# A nanobody against a TerB family protein

The target is a TerB family tellurite resistance protein from Cytophagales, or possibly one domain of it. The site lies mostly on helices, with additional loop residues, several near the end of the chain.

Target sequence: MSEEILRLVHQAHALTEQSAATETDYWQRKKMILADLSLHLVQAALRQERPDAQELKRYLFSVLTVADGFLDDVELKPMAEVLLRAATPGQLPQ

Starting nanobody: DVQLQESGGGLVQAGGSLRLSCAASGSISSLFEVGWWRQAPGKEREFVARILFGRITDLADSVKGRFTISIDSAENTLALQMNRLKPEDTAVYYCFALDSGFYWGQGTQVTVSS

Predicted starting complex, target first:
């Protein structure tokens, strides 16, 4: 099951990546970036029996920062900052 | 571990241009994400621009049409071209990279006078 899902996601990701790279409309580009990152999250969730924590943190950070632009009444920056603080110590600007 | 060093900050009059550069210890084009955040005095750090997977650019709404982000593969540098600068662009600009972890430069000051 996971192997077939990953194959289909890989094909879908190739399409969203191309669309995100070539889209010129600002909000359509943001939407395609969000879709592309979401497919990467599916891959991160299914690629290994236990998903890699750092890979999950990377994609979650990127999703939160792009999705924040679509949400007027909820701020996702504090959640994204939690992921930054859980990253490599001593490398965060304050 | 990715090490980052910014350069190109300075003082410029409103309407002017600056080009920031960020040198990296590893191949910039192979990183998951590279980009720029900025922090003005008394404000929260805010996203400016990034390149995902070495090819997908993403810009903040406040800088679209004025700023351009690019990778110079020959020099292995990330660049931010800032045109039509406004006083509200005044901030410390940080290069960042995301790969095996989160990595930040020390920052470079950009000051835009009216």

All structures and outcomes here are computed: they are plausible predictions that no experiment has verified.

Each mutant is made from and compared with the template, the best design so far. Numbering is sequential along each chain and follows no antibody scheme. Residues belong to the binder unless labelled as the target's.

## CDR2 and CDR3

Is binding impaired by p.Ile56Ser, p.Phe102Glu and p.Tyr103Trp together?

Result: Yes, it is predicted to be severely impaired. In the template, Ile56 lies against target Glu17, Ala20, Ala21 and Ile33, Phe102 against target Phe61, Leu84 and Ala87, and Tyr103 against target Gln91. The mutant has no reliable pose. Polar groups probably suit these largely hydrophobic patches poorly, though no single mutation can be blamed.

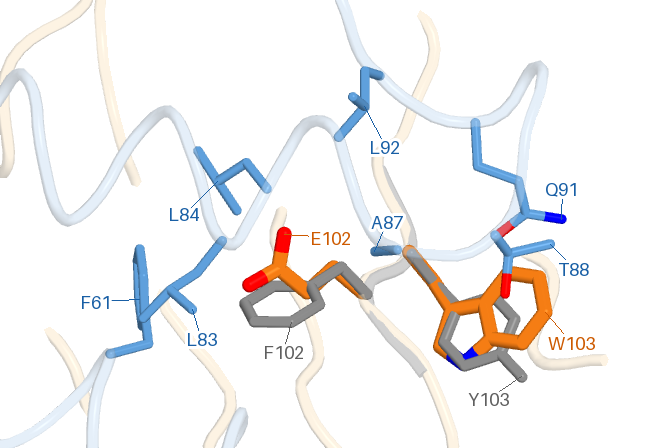
Mutations p.Phe102Glu and p.Tyr103Trp are overlaid on the template's pose near target Phe61, Leu84 and Gln91, with old side chains gray, new ones orange and target residues blue. Dashes in these pictures mark polar contacts in a single prediction; some don't hold up in repeat predictions, and the text doesn't count them.

Is the p.Asp58Glu version a better binder than the template?

Result: No, it is expected to be poorer. Asp58 forms a salt bridge with target Lys30 and rests on target Ile33. Glutamate keeps the charge, yet the mutant cannot be placed with confidence, suggesting that length matters.

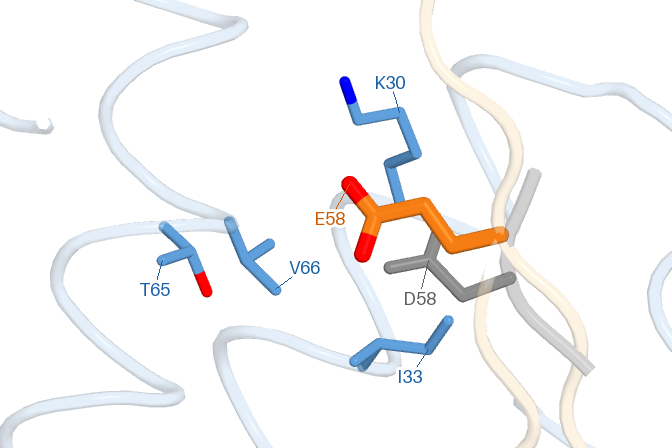
Mutation p.Asp58Glu is shown beside target Lys30 and Ile33.

## CDR1 and CDR2 around target Ser62

Does p.Glu33Gln strengthen or weaken the complex?

Result: It strengthens the modelled complex, and Gln33 joins the template. Both side chains hydrogen-bond to target Ser62, so the contacts leave the gain unexplained. A neutral amide may be cheaper to bury than a carboxylate.

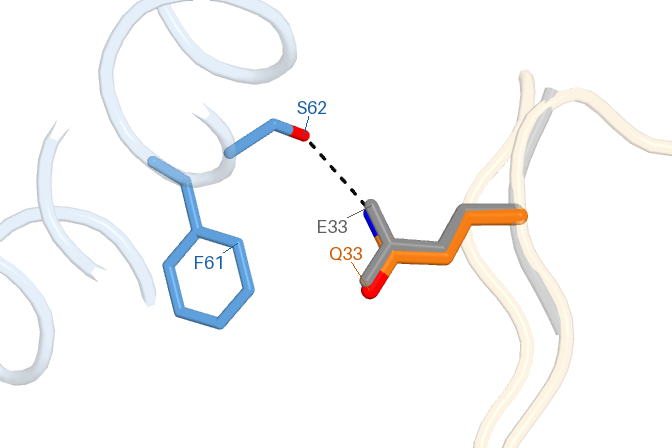
Mutation p.Glu33Gln appears with target Phe61 and Ser62.

Is binding impaired by p.Arg50Leu, p.Leu52Phe and p.Asp58Tyr?

Result: Yes, predicted binding is impaired. Phe52 packs against target Ile33, Leu37, Ser62 and Val66, where Leu52 makes little contact. However, Leu50 gives up hydrogen bonds to target Thr65 and the target's Ser62 backbone, and Tyr58 loses the salt bridge to target Lys30. These polar losses may outweigh the added packing.

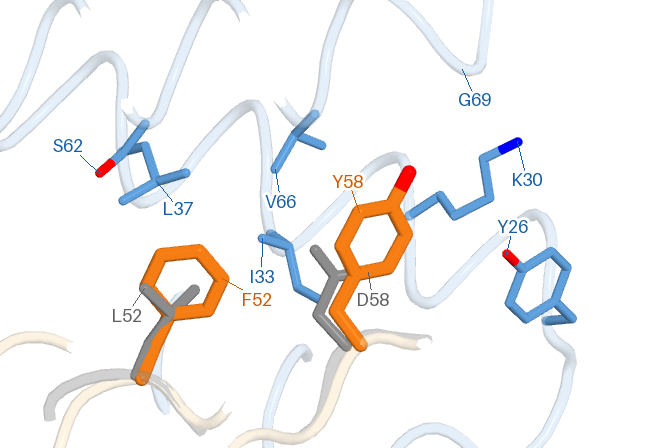
Mutations p.Asp58Tyr and p.Leu52Phe are drawn among target Lys30, Ile33, Leu37 and Val66.

Do p.Ser29Ala, p.Gln33Leu and p.Arg55Gly strengthen or weaken the complex?

Result: They greatly weaken it in the model. The Gln33 hydrogen bond to target Ser62 and the Arg55 salt bridge to target Glu17 disappear, and the binder shifts. Position 29 makes no lasting contact either way, so the other mutations are likelier causes.

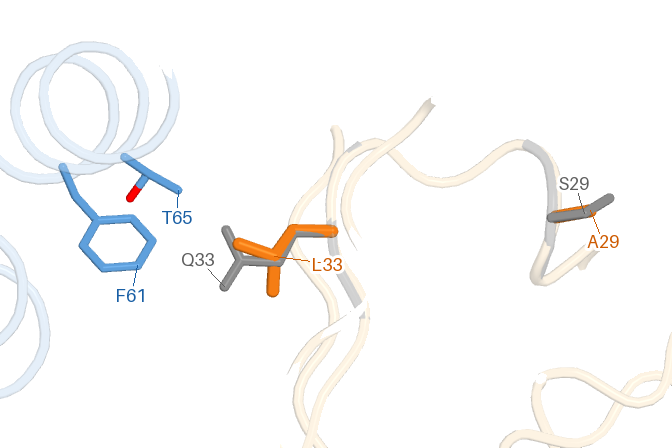
Mutations p.Gln33Leu and p.Ser29Ala appear with target Phe61 and Thr65, the template overlaid on the new pose.

Is binding impaired by p.Arg50Trp?

Result: Yes, the predicted loss is large. Arg50 hydrogen-bonds to target Ser62 and Thr65, whereas the mutant finds no dependable pose. A rigid indole probably cannot reproduce arginine's flexible, polar reach.

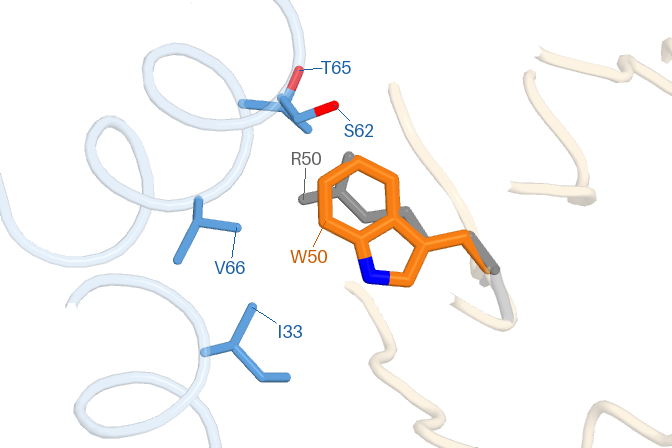
Mutation p.Arg50Trp is shown near target Ser62, Thr65 and Val66.

## Charges and rings facing the helices

With Gln33 now in place, is the p.Asp58Glu version a better binder than the template?

Result: No, it is predicted to be far poorer. The Asp58 salt bridge to target Lys30 again gives way to an uncertain pose, supporting a preference for the shorter acid.

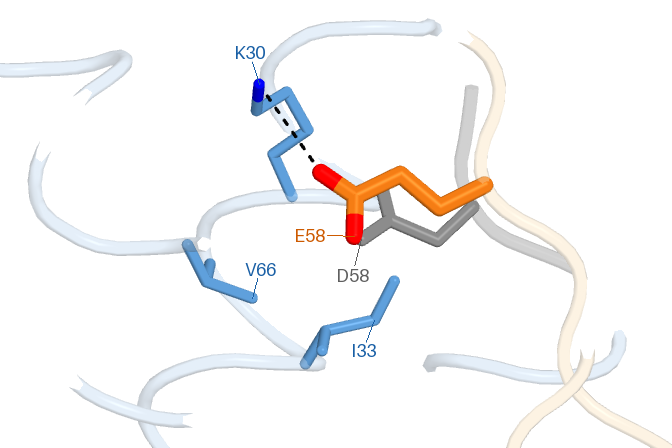
Mutation p.Asp58Glu appears with target Lys30, Ile33 and Val66.

Does p.Phe102Tyr strengthen or weaken the complex?

Result: It sharply weakens the computed complex. Phe102 nestles against target Phe61, Leu84 and Ala87, but with tyrosine no trustworthy pose emerges. This nonpolar patch may lack room or a partner for the hydroxyl.

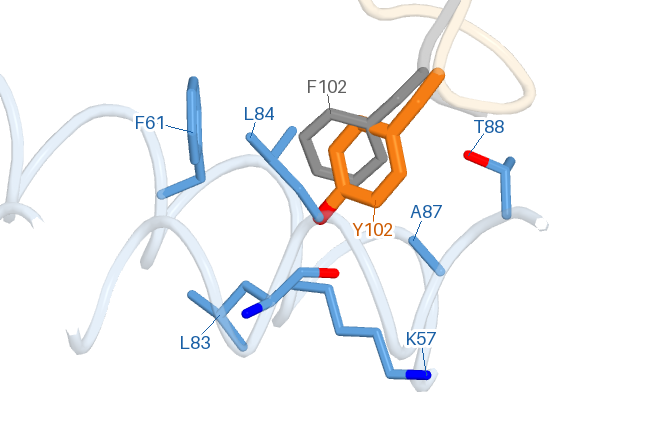
Mutation p.Phe102Tyr is overlaid on the template's pose beside target Phe61, Leu84 and Ala87.

Is binding impaired by p.Phe53Gly?

Result: Not at all; predicted binding is enhanced, and Gly53 is kept. Phe53 lies on target Leu37, His40 and Tyr59, while glycine makes no persistent contact. The contacts do not explain the gain, although glycine might relax CDR2.

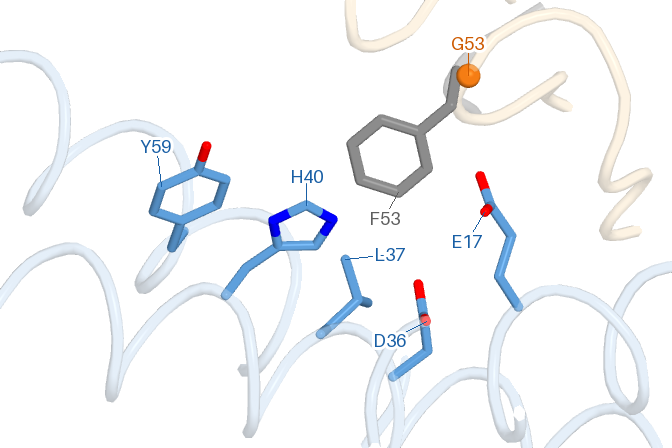
Mutation p.Phe53Gly is drawn with target Leu37, His40 and Tyr59.

## The base of CDR3

Is the p.Phe96Ile version a better binder than the template?

Result: Yes, it is expected to bind better and becomes the template. Phe96 has no consistent target contact, whereas Ile96 meets target Leu84, perhaps because its compact, branched shape fits more easily. Elsewhere, Phe32 gains contact with target His40, while Trp37 leaves target Thr65.

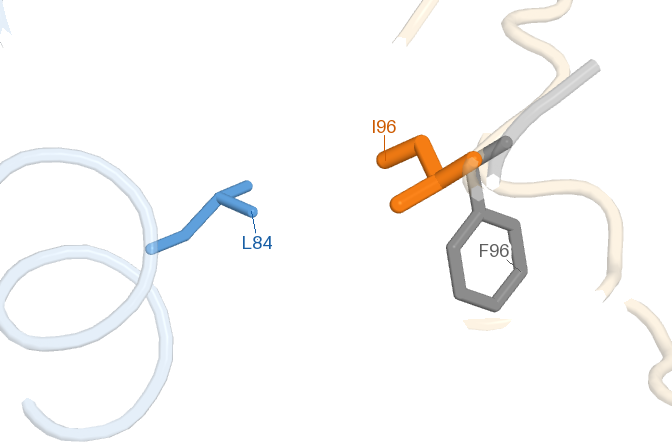
Mutation p.Phe96Ile appears beside target Leu84.

Does p.Leu98Trp strengthen or weaken the complex?

Result: It weakens the modelled complex. Tryptophan retains leucine's contacts with target Arg58 and Phe61 and adds target Lys57 and Ala87. However, Phe32 loses target His40 and Glu44 loses target Pro78, so the bulk may disturb the fit elsewhere.

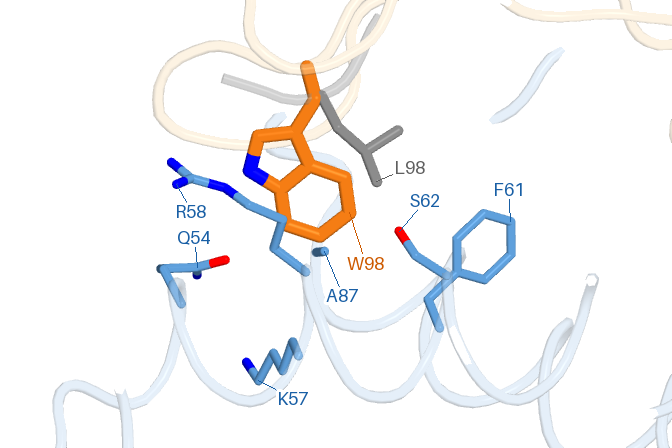
Mutation p.Leu98Trp is shown among target Lys57, Arg58, Phe61 and Ala87.

## Around target Glu17 and Ile33

Is binding impaired by p.Arg55Lys?

Result: No, predicted binding is roughly preserved, and the template keeps Arg55. Lysine also forms a salt bridge with target Glu17, suggesting that either positive side chain serves.

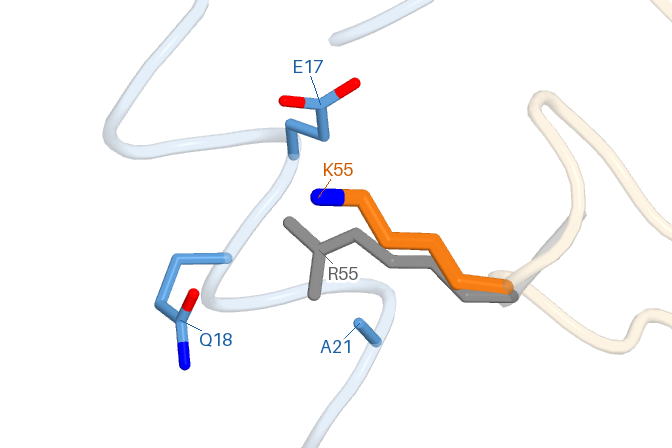
Mutation p.Arg55Lys appears with target Glu17, Gln18 and Ala21.

Is the version with p.Phe32Ile, p.Arg50Thr and p.Leu52Asn a better binder than the template?

Result: No, it is computed to be much poorer and cannot be reliably positioned. In the template, Phe32 covers target Leu37, His40, Arg58 and Tyr59, Arg50 hydrogen-bonds to target Thr65, and Leu52 meets target Ile33. The replacements may be too short or too polar, but their effects cannot be separated.

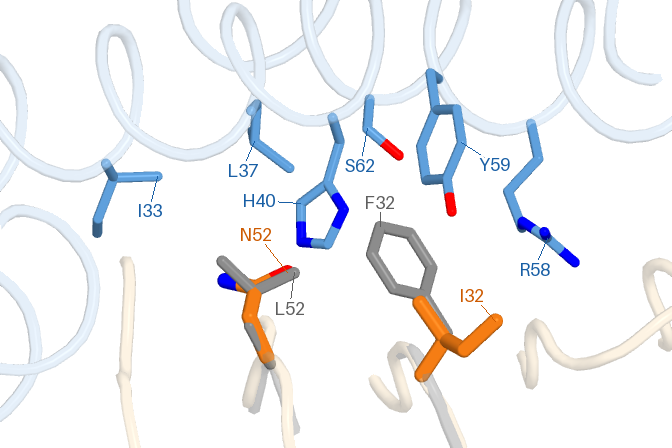
Mutations p.Phe32Ile and p.Leu52Asn are overlaid on the template's pose near target Ile33, Leu37 and Tyr59.

Does p.Leu52Met strengthen or weaken the complex?

Result: It is predicted to weaken it greatly. Methionine loses leucine's hold on target Ile33, and the binder moves, separating Ile56 from target Glu17 and costing Asp58 its packing on target Lys30. Hydrophobicity alone seems insufficient; shape probably matters too.

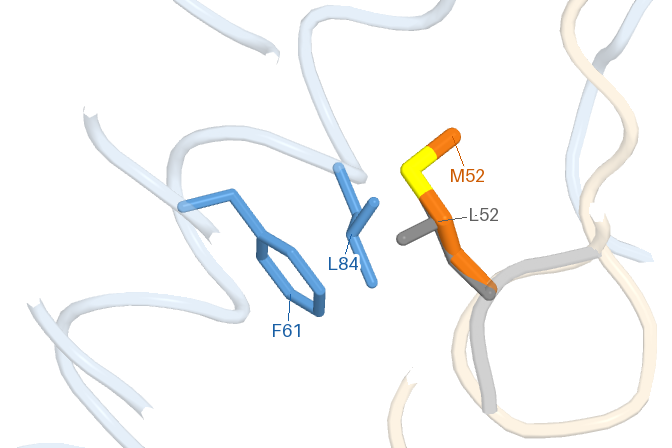
Mutation p.Leu52Met is shown with target Phe61 and Leu84, the template overlaid on the new pose.

Is binding impaired by p.Val34Ile, p.Leu52Phe and p.Thr57Tyr?

Result: No, modelled binding is enhanced, and all three enter the template. Phe52 keeps contact with target Ile33 and adds target Leu37. Position 34 stays out of steady contact, while Tyr57 only grazes the target and loses threonine's backbone hydrogen bond to target Arg29. Phe52, here accompanied by Arg50 and Asp58, plausibly helps, but this mutant does not isolate it.

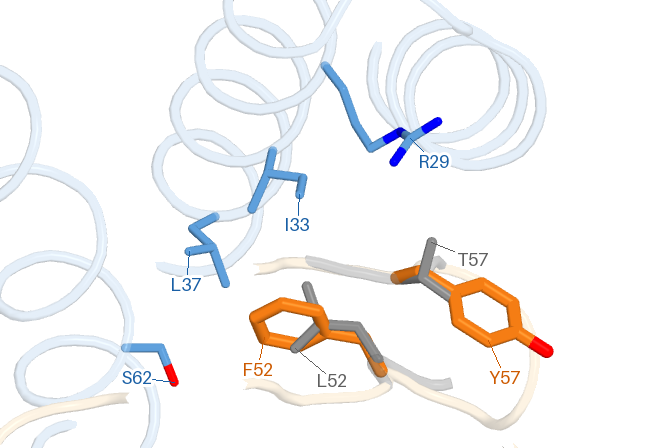
Mutations p.Leu52Phe and p.Thr57Tyr appear with target Arg29, Ile33 and Leu37.

Is the p.Phe52Gly version a better binder than the template?

Result: No, it is expected to be far poorer. Packing on target Ile33 and Leu37 vanishes, and Arg50 trades its hydrogen bond to target Thr65 for one to the target's Ser62 backbone. The hydrophobic patch apparently needs covering.

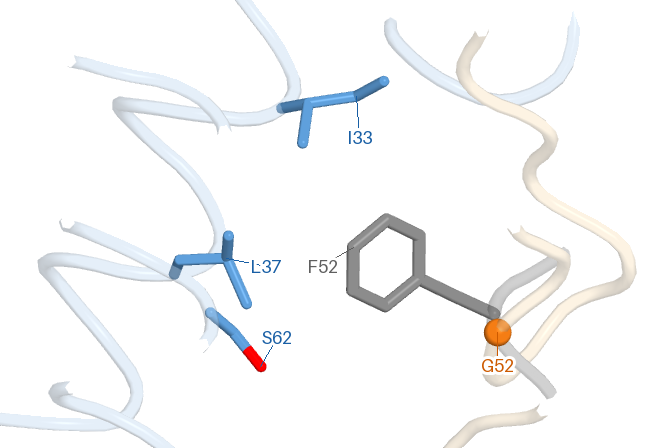
Mutation p.Phe52Gly is drawn beside target Ile33, Leu37 and Ser62.

## Hydrophobic contacts across the CDRs

Does p.Phe102Leu strengthen or weaken the complex?

Result: It weakens the predicted complex. Phe102 spans target Lys57, Arg58, Phe61, Leu84 and Ala87, of which leucine reaches only the last. Trp104 also loses target Leu84. Leucine seems too small for this space.

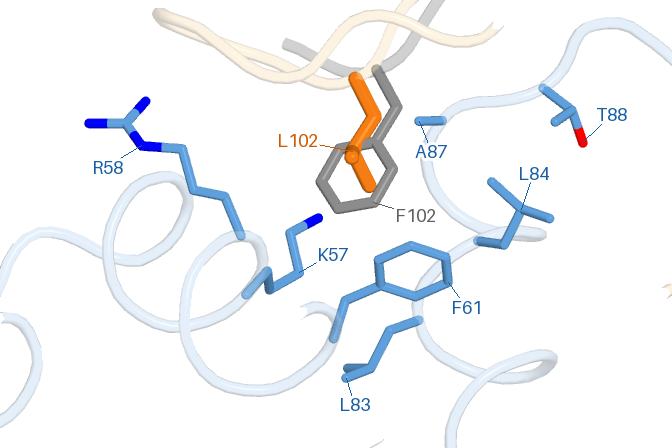
Mutation p.Phe102Leu appears among target Phe61, Leu84 and Ala87.

Is binding impaired by p.Phe32Met, p.Phe52Ala and p.Tyr57Asp?

Result: Yes, severely, according to the model. Met32 lacks phenylalanine's contact with target Arg58, and Ala52 merely brushes target Ile33 and Val66. Asp57 gains a backbone hydrogen bond to target Tyr26, but the binder shifts and Gln33 leaves target Ser62. Losing the Phe52 ring probably contributes, as with glycine.

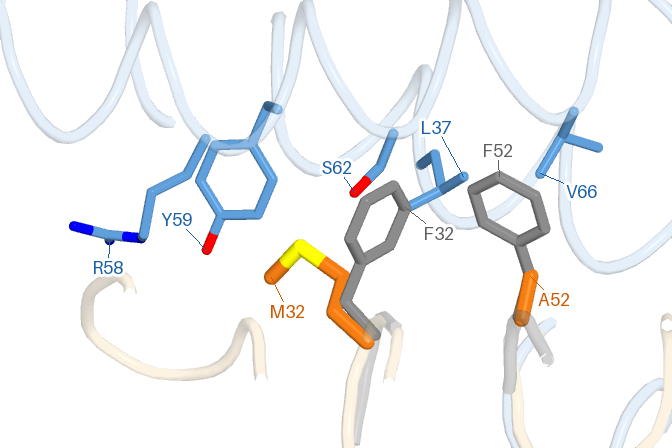
Mutations p.Phe32Met and p.Phe52Ala are shown near target Leu37, Tyr59 and Val66, the template overlaid on the new pose.

Is the version with p.Tyr57Thr, p.Ile96Phe and p.Phe102Pro a better binder than the template?

Result: No, it is predicted to be poorer. Thr57 gains a hydrogen bond to target Arg29, and Phe96 reaches target Phe61 as well as Leu84. Pro102, however, loses target Lys57, Arg58 and Phe61. Earlier single mutants suggest that the changes at both 96 and 102 carry a cost.

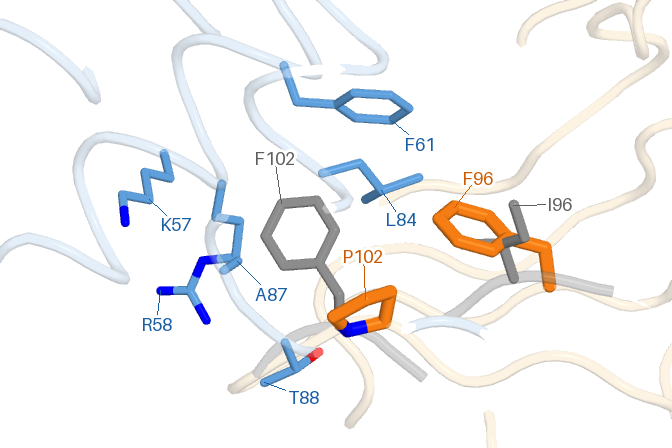
Mutations p.Phe102Pro and p.Ile96Phe appear with target Phe61, Leu84 and Ala87.

## The whole interface

The best design carries p.Glu33Gln, p.Val34Ile, p.Leu52Phe, p.Phe53Gly, p.Thr57Tyr and p.Phe96Ile. It has a confidently modelled interface and is predicted to bind far better than the starting nanobody.

Final sequence: DVQLQESGGGLVQAGGSLRLSCAASGSISSLFQIGWWRQAPGKEREFVARIFGGRIYDLADSVKGRFTISIDSAENTLALQMNRLKPEDTAVYYCIALDSGFYWGQGTQVTVSS

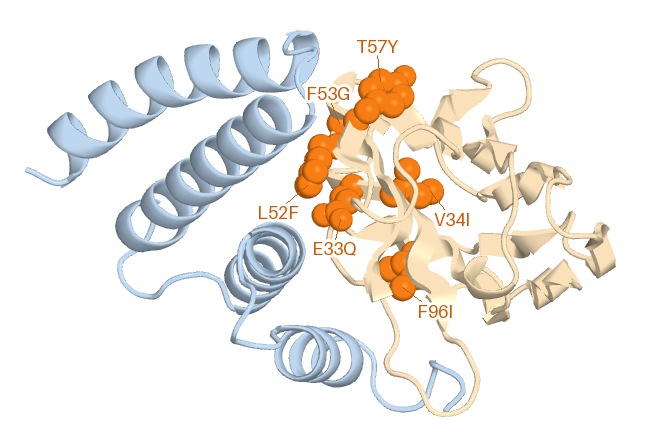
The final complex shows the target in pale blue, the binder in pale orange and side chains that differ from the start as orange spheres.

The predictions favor well-fitted hydrophobic side chains: Phe102 and Ile96 in the region of target Phe61 and Leu84, Leu98 by target Arg58, and Phe52 on target Ile33 and Leu37. Phe32, Ile56 and Trp104 also supply packing, though none is tested alone.

Around these, the predictions favor neutral, polar Gln33 at target Ser62, long Arg50 at target Thr65, short, acidic Asp58 at target Lys30, and arginine or lysine at 55 facing target Glu17. Glycine is preferred to phenylalanine at 53.

They argue against tryptophan at 50 or 98, a longer acid at 58, methionine or a tiny residue at 52, and replacing Phe102, even with tyrosine.